The target is acylphosphatase from Oceanospirillum.

Target sequence: MQSIAKIALVKGRVQGVWYRKNTQQQALKLGLTGWAMNRKDGSVEVYAQGSNDAVDSLMQWLWKGSPLSRVDHVSIEQAEPVDITSFEVR

Starting nanobody, numbered sequentially along the chain: ELQLVESGGGLVQAGGSLTVSCAASGRTLSLYFMGWSRQAPGKERELVAVIDAGGITTYADTVKGRFTISRDNAKNTLYLQMNSLKPEDTAMYYCAAEMIYDGDELYWGQGTQVTVSG

This is the structural model for those sequences.
């Protein structure tokens, strides 16, 4: 199976609403590795790697996010795979 | 190490009010986004209220207008004032903390039971 990787920057009310934890839970359901990380500018960075279908599913889900979040924008770029075996909250 | 201890739960009549508290120790609350979650028997844990570092609050639609989250940084304590309680508010209420930066941990207390009868 070929793994691909994408990195997303999620803007909105996305910190302090359990967004990273919900992203981790969704990614684990999809069999993905990567991370979700708060940035100092208030955005959340999400790196995900795995099958094309699973990565794209997570990227679509990022617009929904956690129940109390408000997602204003998601920018997505291709990324290089890394040697990581978990999905982390950073 | 952050430790969270909830208190103030109990039995209350429908329409009544109750305040639950969360005492934090080991770390100051200013390092964390704070919130309250609840879990009724047989149901998933539900995030009901959050407060950010600047004091901005967000509530689930099911409690909006009835519940008020607040924090007292001097006492290192988080509060949830619950008014107009309904039987469906019956749940174990958990204080939760999410590190603002540089952490992967979501901290939970042991919970305090709120039971609304009538």
């Amino acid at each position: 199976m070929q793994s691909i990787a994408k990195i997303a920057l999620v803007k909105g009310r996305v910190q302090g609403v359990w967004y990273r934890k919900n992203t981790q839970q969704q990614a684990l359901k999809l069999g993905l590795t990567g991370w979700a990380m708060n940035r100092k500018d208030g955005s959340v960075e999400v790196y995900a790697q795995g099958s094309n279908d699973a990565v794209d599913s997570l990227m679509q889900w990022l617009w929904k996010g956690s129940p109390l979040s408000r997602v204003d924008h998601v920018s997505i770029e291709q990324a290089e795979p890394v040697d990581i075996t978990s999905f982390e909250v950073r | 190490e952050l430790q969270l201890v909830e208190s103030g739960g109990g039995l209350v009549q429908a329409g009544g009010s109750l305040t639950v508290s969360c005492a934090a120790s080991g770390r100051t609350l200013s390092l964390y986004f704070m919130g309250w979650s609840r879990q009724a028997p047989g149901k998933e844990r539900e995030l009901v209220a959050v407060i950010d570092a600047g004091g901005i609050t967000t509530y689930a639609d099911t409690v909006k207008g009835r519940f008020t989250i607040s924090r007292d940084n001097a006492k290192n304590t988080l509060y949830l004032q619950m008014n107009s309680l309904k039987p469906e508010d019956t749940a174990m209420y958990y204080c939760a903390a999410e590190m603002i930066y540089d952490g992967d941990e979501l901290y939970w207390g042991q919970g305090t039971q709120v039971t609304v009868s009538g």

Every structure and binding verdict here comes from computation, not from experiment.

After F33E+A96Y+D104A, the binder is predicted to hold the target more loosely than the parent sequence does. In the parent, Phe33 of CDR1 rests against the target's Gln15 and Gly16, while Ala96 and Asp104 of CDR3 meet its Trp18 and Val89. The candidate has no reliable placement, and the blame can't be divided among the swaps.

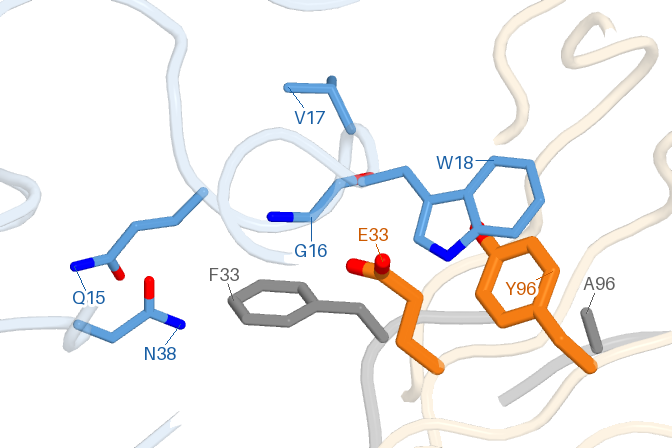
F33E+A96Y near target Gln15, Gly16 and Trp18, with old side chains gray, new ones orange and target residues blue. Throughout, dashed lines are the polar contacts of just the one model drawn; the text goes by what most predictions agree on, which may be fewer bonds.

With E98N+D104K, expect a loss in affinity relative to the parent sequence. Binder Glu98, in CDR3, lies against target Trp18 and forms a salt bridge with Arg20. Neutralizing it while adding a lysine to the same loop plausibly makes that arginine less welcome, though the new arrangement is uncertain.

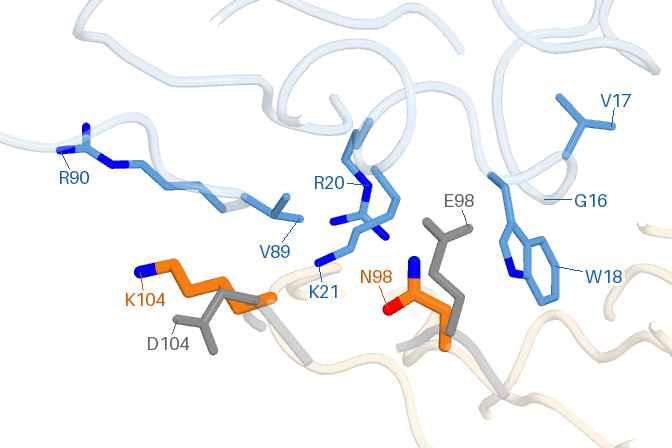
E98N+D104K laid onto the parent's pose, near target Trp18, Arg20 and Val89.

F33Q: a worse predicted binder. This swap alone leaves the complex without a convincing geometry. A flat ring probably covers the target's Gln15 and Gly16 better than a flexible amide can, since glycine leaves its backbone open to packing.

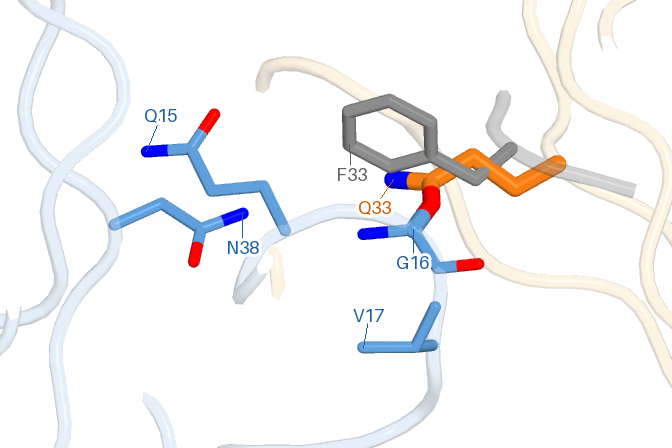
F33Q beside target Gln15 and Gly16.

The candidate carrying T58R+E98Y+I100Y underperforms the parent sequence in the prediction. Binder Thr58, in CDR2, originally touches target Arg13, and Ile100 makes a backbone hydrogen bond to target Asn38. The new contacts are unclear, but placing arginine near arginine and giving up the Glu98 salt bridge could both hurt.

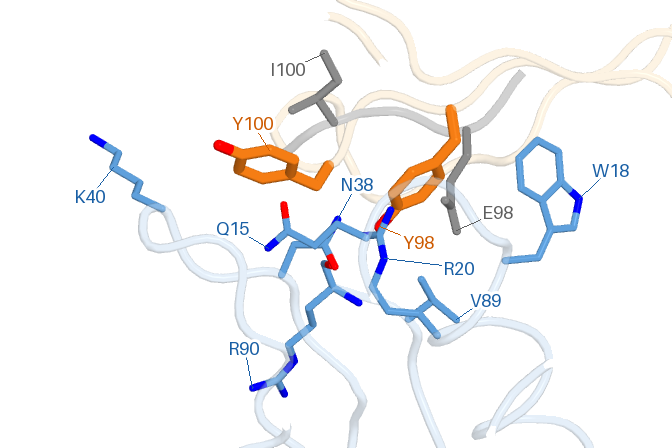
E98Y+I100Y laid onto the parent's pose, near target Trp18, Arg20 and Asn38.

After A96L+I100S, the modelled grip is looser than the parent's. Leucine may crowd target Trp18 where the binder's small Ala96 fits, and serine may loosen the CDR3 backbone that reaches target Asn38. Without a dependable structure, both remain guesses.

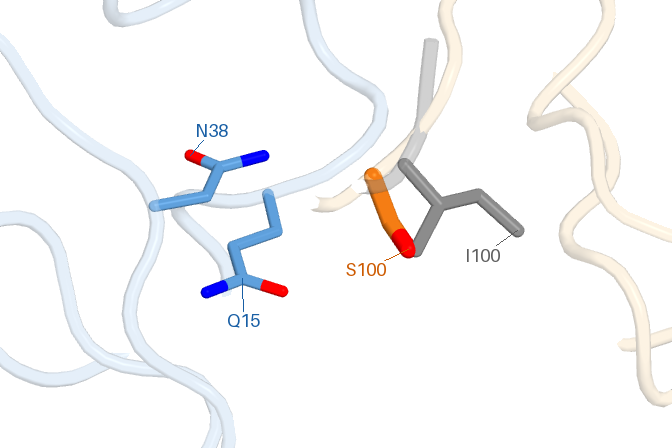
I100S near target Gln15 and Asn38.

F33L+D104T+L106D brings a predicted drop in affinity from the parent sequence. Besides removing the ring at 33 and altering the contact with target Val89, it replaces binder Leu106, a hydrophobic partner for target Trp18, with a charge. That seems a poor match for an indole face, although no clear binding mode emerges.

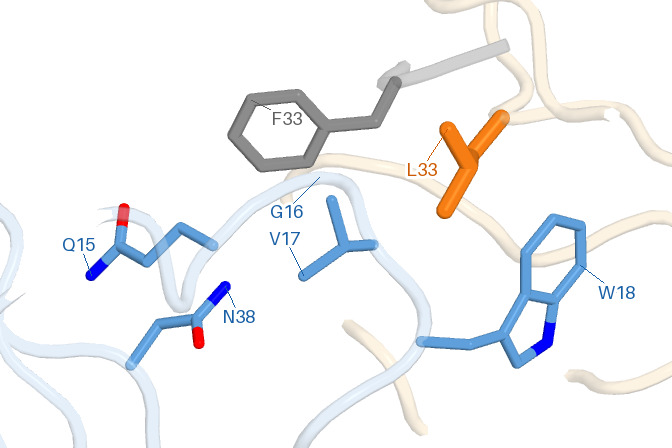
F33L near target Gln15, Gly16 and Trp18.

G35I: weaker computed binding. The binder's Gly35, in CDR1, only grazes target Trp18, yet with isoleucine there the complex can't be placed with confidence. The absence of a side chain may be what leaves the tryptophan room.

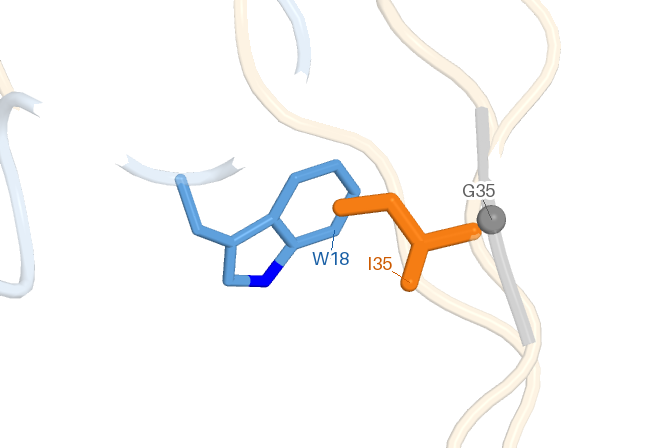
G35I laid onto the parent's pose beside target Trp18.

Carrying V50H+E98D, the binder is expected to fall short of the parent sequence. Its Val50, in CDR2, makes hydrophobic contact with target Leu68, and histidine is larger and more polar. Aspartate keeps the charge at 98 but has less reach toward target Arg20. Either could matter, and the candidate's geometry is unresolved.

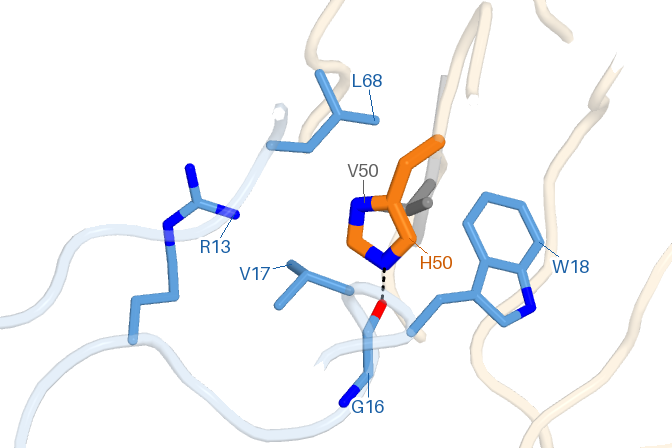
V50H near target Val17, Trp18 and Leu68.

After Y101F, the binder is predicted to hold on about as tightly as the parent sequence, which stays in place. Tyr101 in CDR3 leans on target Asn38 and Lys40, and phenylalanine keeps the Lys40 contact. The hydroxyl appears dispensable.

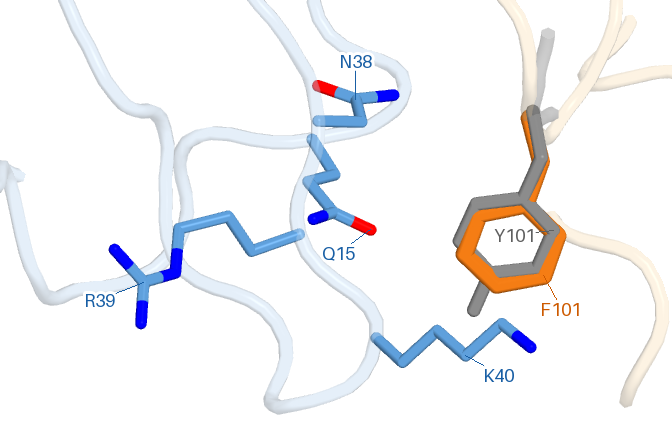
Y101F beside target Asn38 and Lys40.

With I100P, the binder shows a computed gain in affinity, and this candidate becomes the parent sequence. The backbone hydrogen bond to target Asn38 is present before and after, so contacts don't explain the gain. Proline restricts backbone motion and may hold CDR3 in a shape suited to binding.

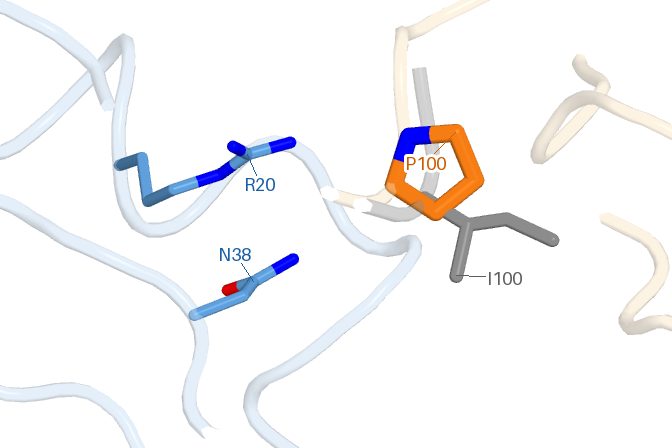
I100P near target Arg20 and Asn38.

G35L+T58N+A96L: a far worse predicted binder than the new parent. Two small binder residues beside target Trp18 grow bulky, and the threonine against target Arg13 becomes more polar. No trustworthy complex results, but crowding of the tryptophan would fit the earlier swaps at 35 and 96.

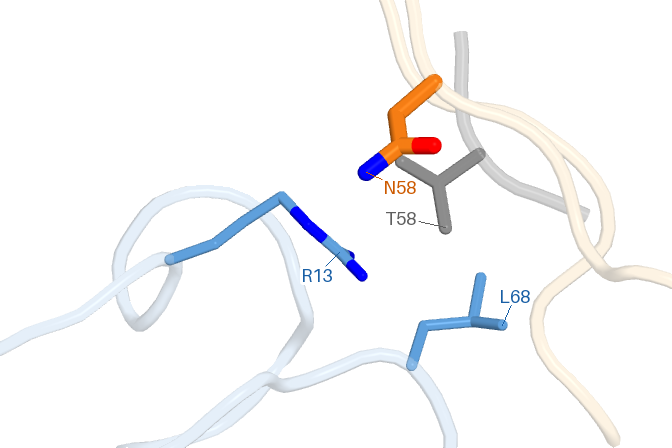
T58N near target Arg13 and Leu68.

The candidate with E98V+G103A trails the parent sequence by a wide margin in modelled binding. Valine cannot replace the salt bridge to target Arg20. Binder Gly103 only brushes target Arg20, Val89 and Arg90, but its flexibility may help CDR3 turn. The altered loop's contacts can't be read reliably.

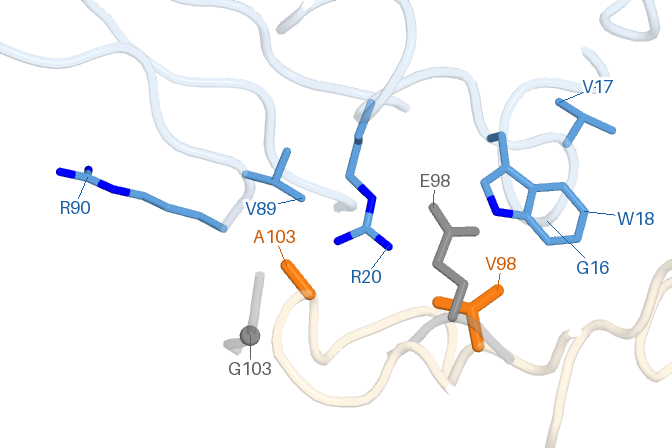
E98V+G103A near target Arg20, Val89 and Arg90.

After E98W+Y101S, the predicted hold is far looser than the parent's. The binder loses both the acid facing target Arg20 and the ring against Asn38 and Lys40, and its placement becomes doubtful. Every replacement of Glu98 so far accompanies a loss, though always alongside other swaps.

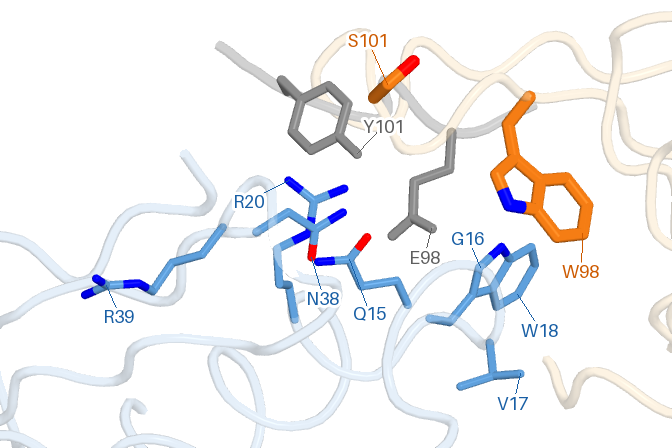
E98W+Y101S near target Trp18, Arg20 and Asn38.

Y101E is expected to cost affinity relative to the parent sequence. An acid near target Lys40 sounds attractive, but the glutamate hardly reaches it, and the packing against Asn38 disappears. Since phenylalanine was tolerated, this position seems to need a broad ring more than a complementary charge.

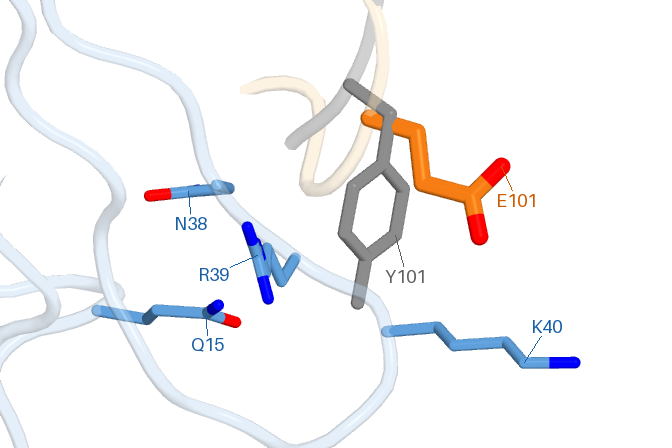
Y101E beside target Asn38 and Lys40.

F33Y+T57P+T58I: essentially no change in predicted binding, so the parent sequence stays. Binder Tyr33 keeps the ring's packing and adds a hydrogen bond to target Gln15. Ile58 reaches target Leu68 as well as Arg13, while position 57 in CDR2 makes no lasting contact either way. Elsewhere, binder Pro100 gains a backbone hydrogen bond to target Arg20, and Val50 loses touch with target Trp18. New contacts need not add up to a gain.

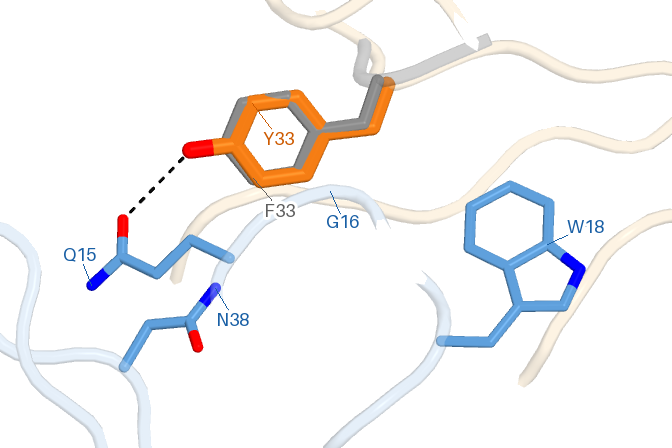
F33Y beside target Gln15 and Gly16.

Carrying T57P+E105D, the binder outperforms the parent sequence in the prediction, and both swaps carry forward. Glu105 in CDR3 has no steady partner, whereas the shorter Asp105 forms a salt bridge with target Lys21. The binder's Val50 and Asp104 lose their contacts with target Trp18 and Val89. The bridge is the likelier source of the gain, though Pro57, still without a stable contact, could help by shaping CDR2.

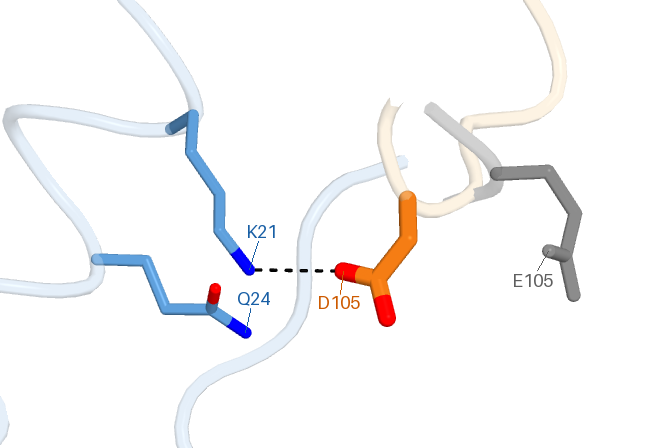
E105D near target Lys21 and Gln24.

After F33Y+T58V+D102A, the binder is modelled to hold on more tightly than the parent sequence, and all three swaps are kept. Tyr33 again hydrogen bonds to target Gln15. Val58 touches target Arg13 and Leu68, where this parent's threonine meets only Leu68. Asp102 in CDR3 merely skims target Arg90, but Ala102 makes a backbone hydrogen bond to Arg20.

Nearby, the binder's Val50 picks up target Val17, its Asp52 meets Arg13, and its Ala53 bonds backbone to backbone with Gln15, while Glu98 loses some packing against target Arg20. Tyr33 also appeared in a neutral candidate, so it can't take the credit alone.

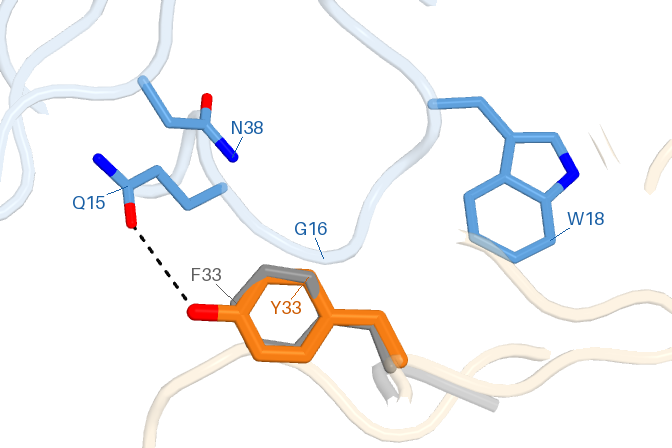
F33Y with target Gln15, Gly16, Trp18 and Asn38.

That candidate, I100P+T57P+E105D+F33Y+T58V+D102A relative to the start, is the best overall. It is predicted to bind far better than the starting nanobody, with moderate confidence in the modelled interface.

Final sequence: ELQLVESGGGLVQAGGSLTVSCAASGRTLSLYYMGWSRQAPGKERELVAVIDAGGIPVYADTVKGRFTISRDNAKNTLYLQMNSLKPEDTAMYYCAAEMPYAGDDLYWGQGTQVTVSG

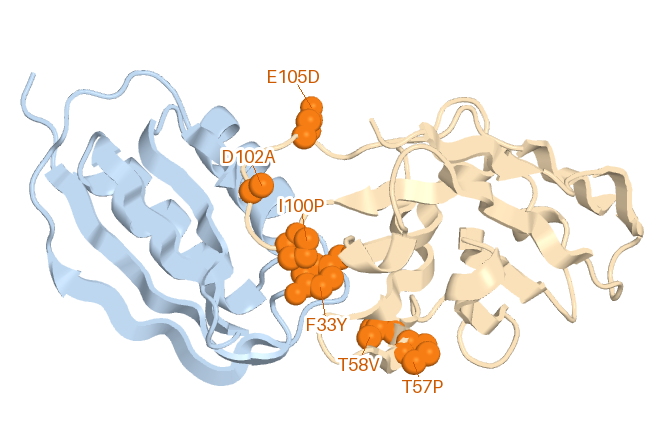
The final complex, with the target pale blue, the binder pale orange and side chains that differ from the start as orange spheres.

For this target, the predictions favor a roomy hydrophobic surround for Trp18 and Leu68. The binder supplies it with framework Leu47, Val50, Val58 and Leu106, while keeping Gly35 and Ala96 small. They also favor aromatic rings at binder position 33, over target Gln15 and Gly16, and at 101, against target Lys40.

The target's helical Arg20 and Lys21 pair with acids, Glu98 and Asp105 on the binder. Between those acids, Met99, Pro100 and Ala102 make backbone hydrogen bonds to target Arg20, with Pro100 also reaching Asn38. That proline is the only gain traced to a single swap.

The clearest things to avoid, each predicted to hurt on its own, are glutamine at 33, a bulky isoleucine at 35 and glutamate at 101. The combined swaps also argue, less directly, against replacing Glu98, enlarging Ala96 or putting polar side chains at 50 and 106.